Q: The target is an ArsR family transcriptional regulator from Candidatus Bathyarchaeota: MSKVWKPTPLQHRIIEILNASNGSCEEPNLLRILKKEGRDISVNDLNKVLLQLEIQGYITVYTVGKGKRKIELKRKT

The starting nanobody, numbered sequentially along its chain, is: QVQLVESGGGLVQAGGSLRLSCTASGRTSSIEAMAWFRQAPGKEREFLATVIFSDDSTYYMDSVKGRFTISRDKGKNTVYLQMDSLKPEDTAVYYCTALTRGYRVVDYWGQGTQVTVSS

Computed backbone of the complex, before any changes:
């Protein structure tokens, strides 16, 4: 039985964190959580993975007040 | 604004190859990633592959990995999809998309190019 392609482990973990955070998370908090889990991840590494998720339609990344970025799970449209 | 024009579609026999092109114009310096999607009649639009502009890293759906290759030519603002070992189930309209830097995601899409794979 062949398996459907799945997100990378990091992509999957980000989706899990967003789900646990009521569908959204601020970027600095997301990075902090991932580092606390022992991941060696830079802001640039996170941005690349977020772009992968965003262009695939899984998330939206936008700026909120004071220039902070927020990540939200996207509804299927 | 960014405009995307796909080209390279056509009719090909199973086992054949096609190379799709997507040329971006306008405010292309704001592009952070480009991707290919396809949509077969009566089906949902399906992500295929993406290239991240910061380091040219690529990411593929398993269904096309090993058969399709995304690449870019920085000098021409063009992204390619090389499609090898084509199958009738690859028949679809192929769309290019671009994701730009800014306040929020702006999904720019081309008009699509038809790929038809005959058995």
């Amino acid at each position: 039985m062949s398996k459907v392609w799945k997100p990378t482990p990091l992509q999957h973990r980000i989706i899990e964190i967003l789900n646990a955070s009521n569908g959204s998370c601020e970027e600095p908090n997301l990075l902090r959580i991932l580092k606390k889990e022992g991941r060696d991840i830079s802001v640039n590494d996170l941005n690349k993975v977020l772009l992968q998720l965003e262009i695939q339609g899984y998330i939206t990344v936008y700026t909120v007040g004071k220039g902070k970025r927020k990540i939200e799970l996207k509804r299927k449209t | 604004q960014v405009q995307l024009v796909e080209s390279g579609g056509g009719l090909v026999q199973a086992g054949g190859s096609l190379r799709l092109s997507c040329t971006a114009s306008g405010r292309t310096s704001s592009i952070e990633a480009m991707a290919w999607f396809r949509q077969a009649p009566g089906k949902e639009r399906e992500f295929l592959a993406t290239v991240i502009f910061s380091d040219d890293s690529t990411y593929y759906m398993d269904s096309v990995k090993g058969r399709f290759t995304i690449s870019r030519d920085k000098g021409k603002n063009t992204v390619y999809l090389q499609m090898d070992s084509l199958k009738p189930e690859d028949t679809a309209v192929y769309y290019c998309t671009a994701l730009t830097r800014g306040y929020r995601v702006v999904d720019y899409w081309g008009q699509g190019t038809q790929v038809t794979v005959s058995s």

A: Every structure and every statement about binding here is a computed prediction, not a measurement.

Q: What comes of T50I and S57V in the nanobody's CDR2? T50 rests against target I55, and S57 grazes target K48.

A: The candidate badly underperforms in silico. No reliable binding pose emerges, so contacts cannot explain why. Both edits trade a hydroxyl for a greasy group, which may suit this partly polar patch poorly.

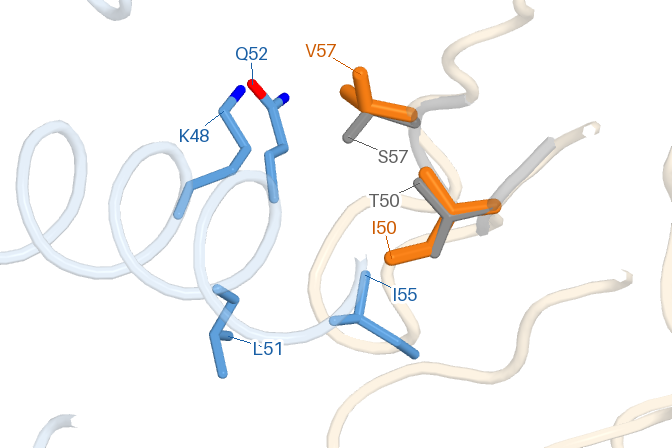
T50I and S57V overlaid on the earlier pose near target K48, Q52 and I55, with old side chains gray, new ones orange and target residues blue. The close-ups each come from a single predicted structure, whose polar contacts are dashed; the text counts only contacts that most of the models share.

Q: How about A35F in CDR1 with Y103R in CDR3? A35 touches target I55, and Y103 lies against target T63.

A: Predicted affinity is far lower, and the complex is too uncertain to interpret. A ring may simply not fit where alanine meets I55.

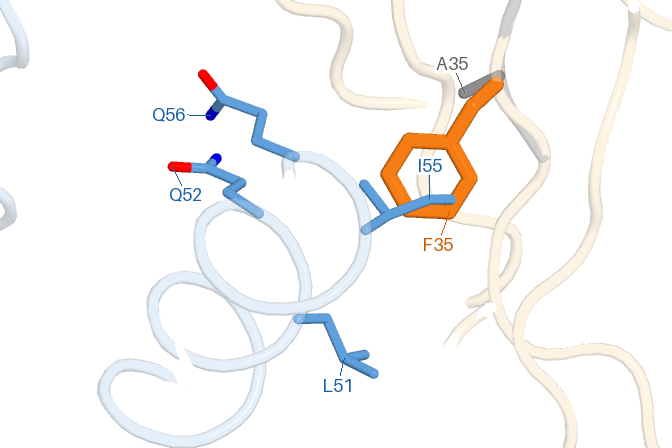
A35F overlaid on the earlier pose near target L51, Q52, I55 and Q56.

Q: And Y59N with L99F? In CDR2, Y59 skims target K6, P7, T8, Q11, Q52 and Q56; in CDR3, L99 contacts target E54 and I55.

A: The score is essentially level, and the starting design stays the running best. N59 makes only faint contact, and F99 keeps I55 but leaves E54. Binder F47 reaches I55 and binder R101 forms a salt bridge with E54, while binder E32, A35 and T97 lose their packing. These changes may cancel out.

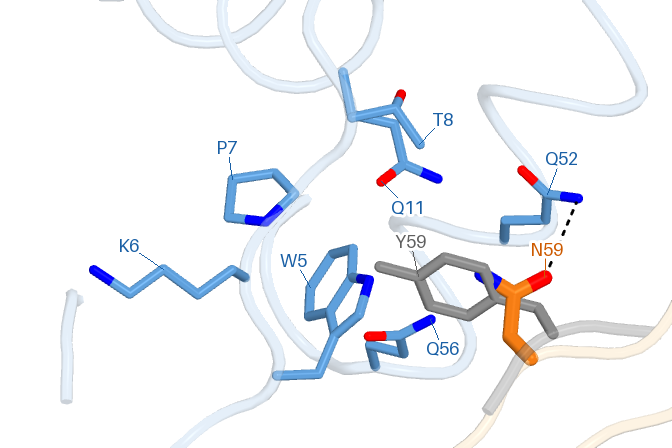
Y59N beside target W5, Q11, Q52 and Q56.

Q: What about I52Q and S57Q? CDR2's I52 leans on target K48 and L51, while S57 just reaches K48.

A: The pair is predicted to impair binding, and no dependable pose results. A polar amide is plausibly a poorer partner than isoleucine for L51.

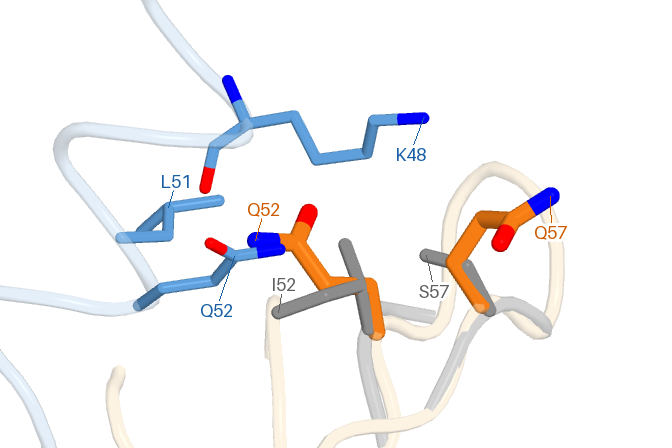
I52Q and S57Q overlaid on the earlier pose near target K48, L51 and Q52.

Q: In CDR3, V105 sits against target E54, and D107 forms a salt bridge with target K74. What do V105T and D107R do?

A: The modelled interaction gets stronger, making this the running best. T105 hydrogen-bonds to E54 and the backbone of target V61, and its own backbone pairs with V61 too. R107 gives up K74 but lies against target I55 and hydrogen-bonds to the E54 and I55 backbone. Binder F37 and R104 also gain target Q56 and Y62, respectively. Anchoring CDR3 to the target's main chain probably outweighs the lost salt bridge.

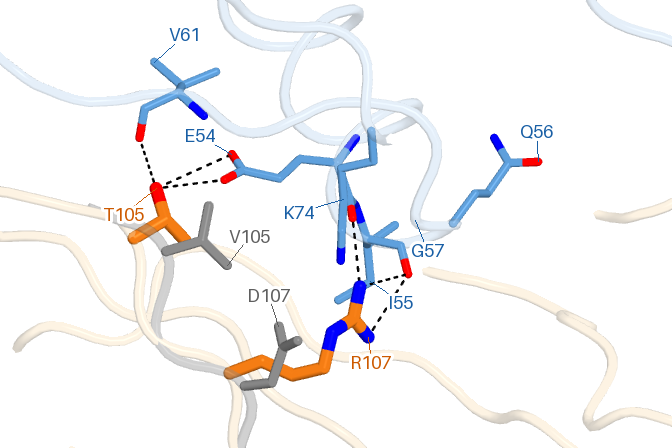
D107R and V105T among target E54, I55, V61 and K74.

Q: How do E32D and Y59W fare? CDR1's E32 touches target L51. Y59 now hydrogen-bonds to target Q11 and contacts Q11, Q52 and Q56.

A: They are inferior by the score. D32 still touches L51, but W59 retains only Q56, and binder R104 leaves target Y62. Tryptophan may fit these glutamines less well, though the edits are not separated.

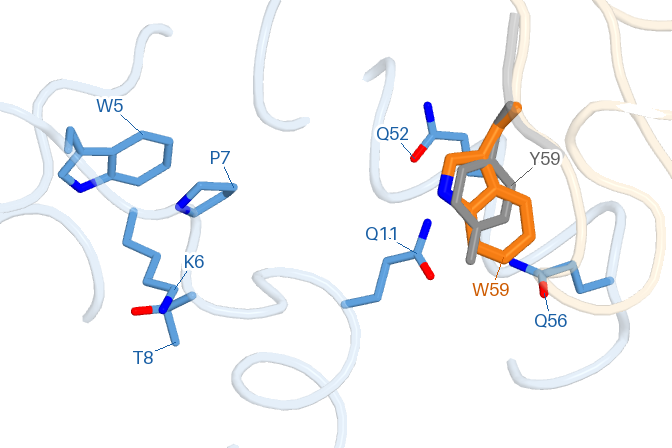
Y59W beside target W5, Q11, Q52 and Q56.

Q: What of I52T with Y103M? I52 contacts target L51, and Y103 both rests on target T63 and pairs with its backbone.

A: Predicted affinity is lower. T52 hardly reaches L51, and M103 keeps the backbone hydrogen bond without the packing. Reduced nonpolar contact is the likely cost.

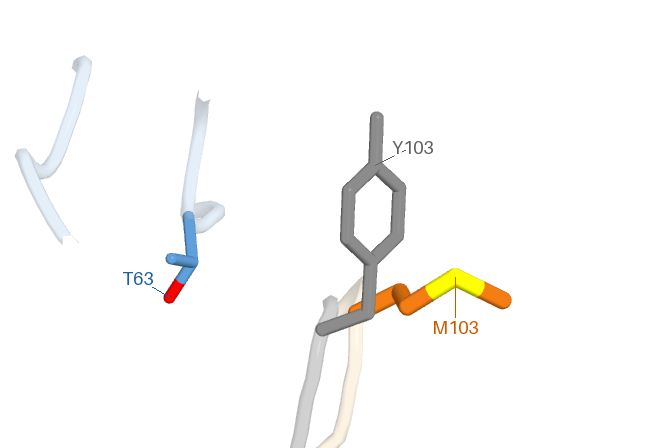
Y103M next to target T63.

Q: And A35M with Y59R? A35 meets target I55, while Y59 sits among target Q11, Q52 and Q56.

A: This candidate is far inferior by the score, with no trustworthy pose. As with A35F, crowding against I55 is a possibility, but the other edit could also be responsible.

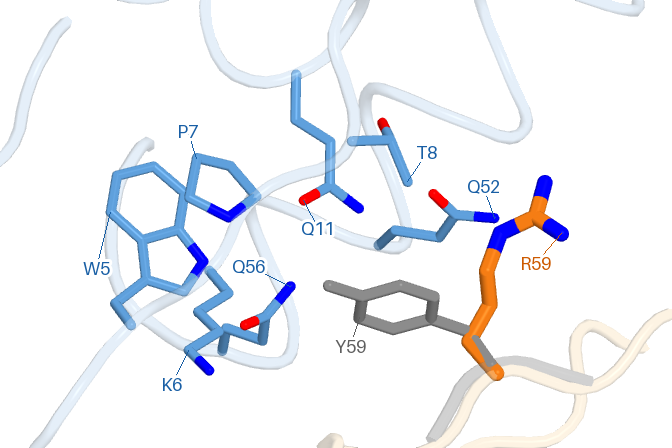
Y59R overlaid on the earlier pose near target W5, Q11, Q52 and Q56.

Q: What follows from L99Y, G102A, Y103K and T105Y in CDR3? L99 contacts target E54 and I55, G102 brushes target T63, Y103 pairs with T63, and T105 bonds to E54 and target V61.

A: The modelled interaction gets much weaker, and the nanobody's placement becomes uncertain. The new tyrosines may overfill the space around E54, although no single edit can be blamed.

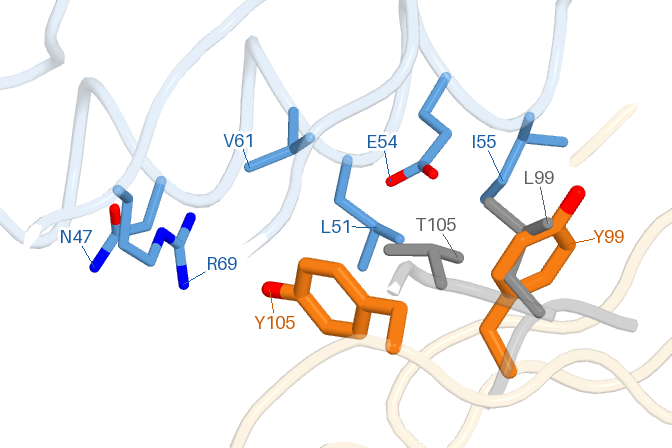
T105Y and L99Y near target L51, E54, I55 and V61.

Q: How about I52L and R107N? I52 touches target L51, and R107 lies on target I55, bonding to the E54 and I55 backbone.

A: The candidate underperforms in silico. L52 adds target K48, and binder R101 gains a salt bridge with E54, but N107 scarcely reaches E54 or I55. Asparagine is probably too short to replace arginine's backbone bonds.

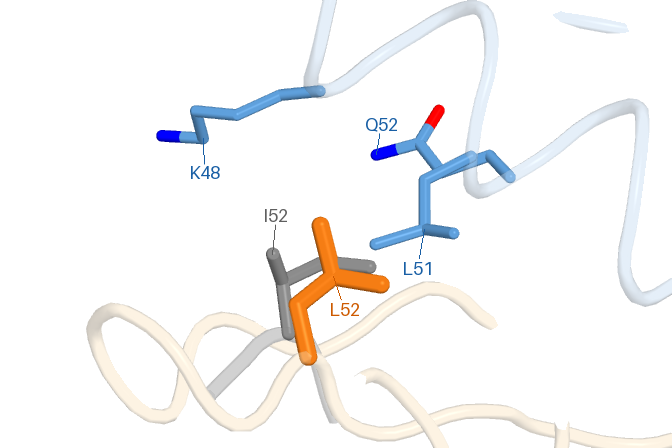
I52L beside target K48, L51 and Q52.

Q: E32 and I52 both contact target L51. What happens with E32Q and I52F?

A: They are predicted to improve binding, and the running best now carries both. Q32 keeps L51, while F52 spans target K48, L51 and Q52. Binder T50 and S57 gain hydrogen bonds to Q52 and K48, respectively, and binder F47 meets target I55, though binder F37, Y59 and T97 shed some packing. The broad ring may seat CDR2 better on the helix, but Q32 could contribute.

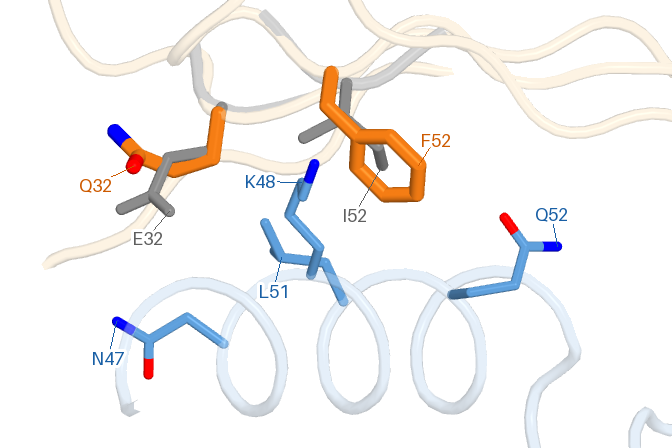
I52F and E32Q near target N47, K48, L51 and Q52.

Q: What about F52L with T105V? F52 covers target K48, L51 and Q52; T105 hydrogen-bonds to target E54 and V61.

A: Predicted affinity is much lower. L52 loses Q52, as does binder T50's hydrogen bond, and V105 touches E54 but loses its hydrogen bonds, including the backbone pairing. Despite some new packing elsewhere, both loops appear less well anchored.

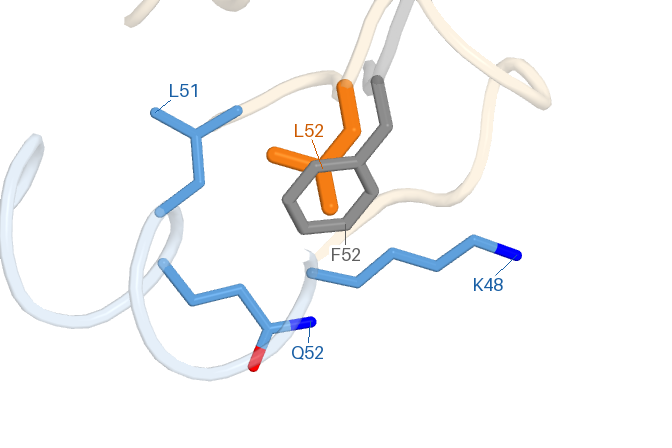
F52L beside target K48, L51 and Q52.

Q: And S57P, R101K, R104Y and R107K? S57 bonds to target K48. In CDR3, R101 touches target L51 and bridges to E54 near the like-charged R69, R104 rests on target Y62, and R107 holds the target's E54 and I55 backbone.

A: The set is predicted to impair binding severely, leaving no credible pose to explain it. Proline removes a hydroxyl and constrains the loop, and lysine cannot reproduce arginine's hydrogen-bonding geometry; either might matter.

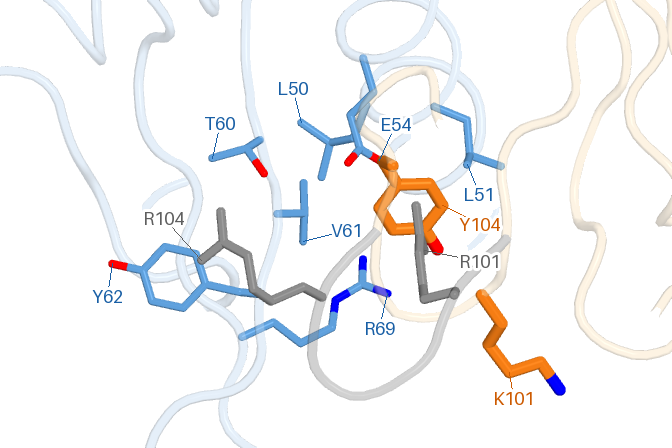
R104Y and R101K overlaid on the earlier pose near target E54, V61, Y62 and R69.

Q: What do F52L, D55S, R101D and R107Q give? F52 spans target K48, L51 and Q52. Binder D55 and R101 form salt bridges with target K48 and E54, respectively, and R107 grips the target's E54 and I55 backbone.

A: The modelled interaction is far weaker. L52 keeps the ring's partners, but S55 only grazes K48, D101 has no lasting contact, and Q107 retains just the I55 backbone bond. Losing the salt bridges probably hurts, and D101 may be repelled by E54.

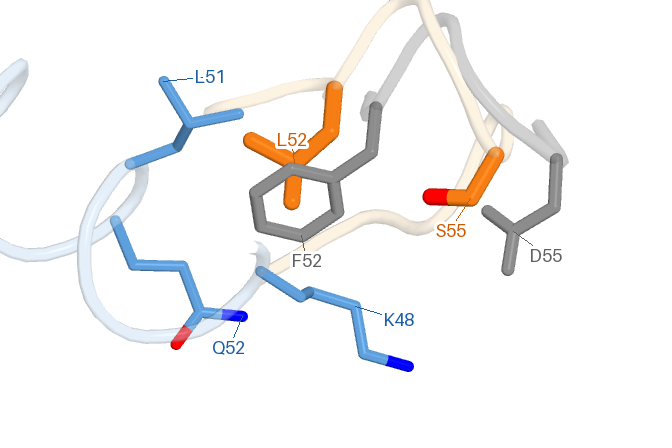
F52L and D55S near target K48, L51 and Q52.

Q: How do T50S and S54T in CDR2 compare? T50 bonds to target Q52 and touches I55, while S54 brushes target K48.

A: They underperform by a wide margin in silico. S50 keeps the hydrogen bond but loses I55, and T54 makes no consistent contact. Binder S57 loses its bond to K48, and binder T105 its backbone pairing with target V61. Threonine's methyl at 50 may help position the whole interface, though S54T could share responsibility.

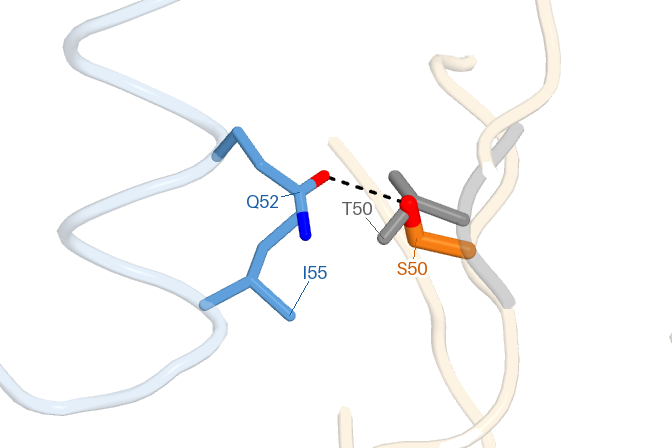
T50S beside target Q52 and I55.

Q: What about L99V and G102Y? L99 sits against target E54 and I55, and G102 lightly touches target T63.

A: The candidate is superior by the score and becomes the running best. V99 keeps both partners, and Y102 has no stable target contact. Binder R101 and T105 gain target V61 and T60, respectively. A smaller residue at 99, or less flexibility at 102, may settle CDR3 against the strand.

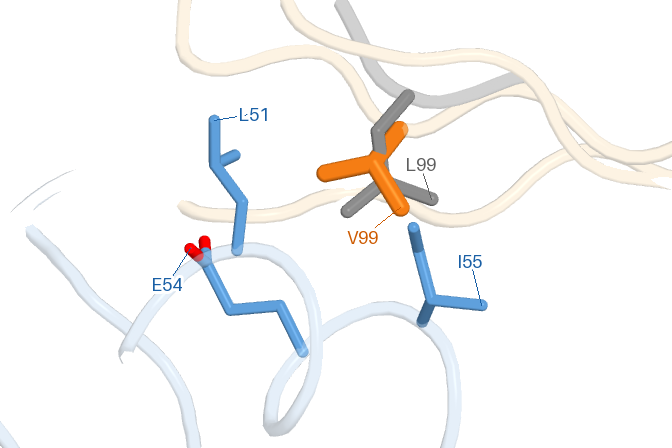
L99V near target L51, E54 and I55.

Q: And F52Y, R101F, Y103R and T105A? F52 contacts target K48 and L51. R101 bonds to target N47 and E54 and touches L51 and V61, close to R69. Y103 pairs with target T63's backbone, and T105 bonds to target E54 and V61 and touches T60.

A: Predicted affinity is higher, and all four edits are kept. Y52 adds a hydrogen bond to target Q52. F101 gives up the salt bridge but lies against target V61, Y62 and R69, which may also relieve charge repulsion. R103 and A105 preserve the backbone pairing, so threonine's hydroxyl at 105 seems dispensable here. Y103R's presence also suggests that A35F was the trouble in their earlier pairing, although the background has changed.

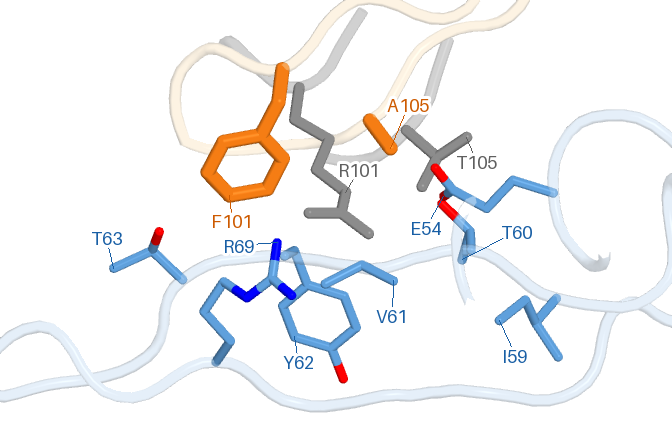
R101F and T105A among target E54, V61, Y62, T63 and R69.

Q: Which design is best overall?

A: That candidate, which far outperforms the start in silico and has a confidently predicted interface: QVQLVESGGGLVQAGGSLRLSCTASGRTSSIQAMAWFRQAPGKEREFLATVYFSDDSTYYMDSVKGRFTISRDKGKNTVYLQMDSLKPEDTAVYYCTAVTFYRRAVRYWGQGTQVTVSS

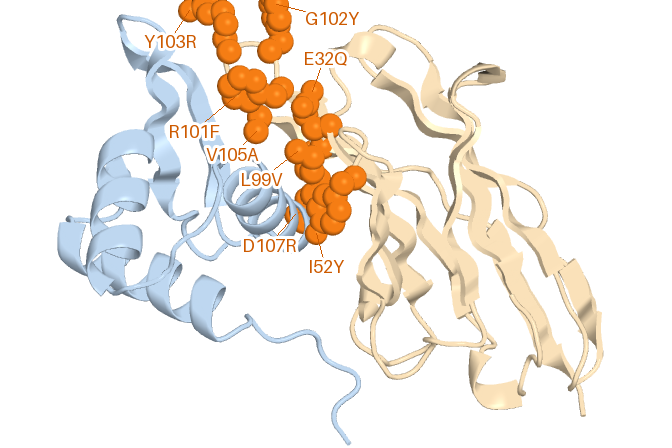
The whole final complex, with the target pale blue, the nanobody pale orange and side chains that differ from the start as orange spheres.

Q: What does this target want from a binder?

A: The predictions favor a snug nonpolar surround for target I55, supplied by binder A35, F37, F47, T50, V99 and R107. Along the same helix they favor an aromatic at binder 52 over target K48 and L51, hydroxyls at binder 50, 52 and 57 for Q52 and K48, and binder D55 opposite K48. Binder Y59 and M61 cover target W5.

At the target's strand, they favor backbone pairing from binder 103 and 105 to T63 and V61, with a compact residue at 105 and a ring at 101 against V61, Y62 and R69. Arginine at binder 107 suits the helix backbone at I55.

The predictions argue against bulk at binder 35 or 105, replacing T50, a non-aromatic residue at 52, a shorter side chain at 107 and an acid at 101. Because the edits come in groups, each preference remains an inference.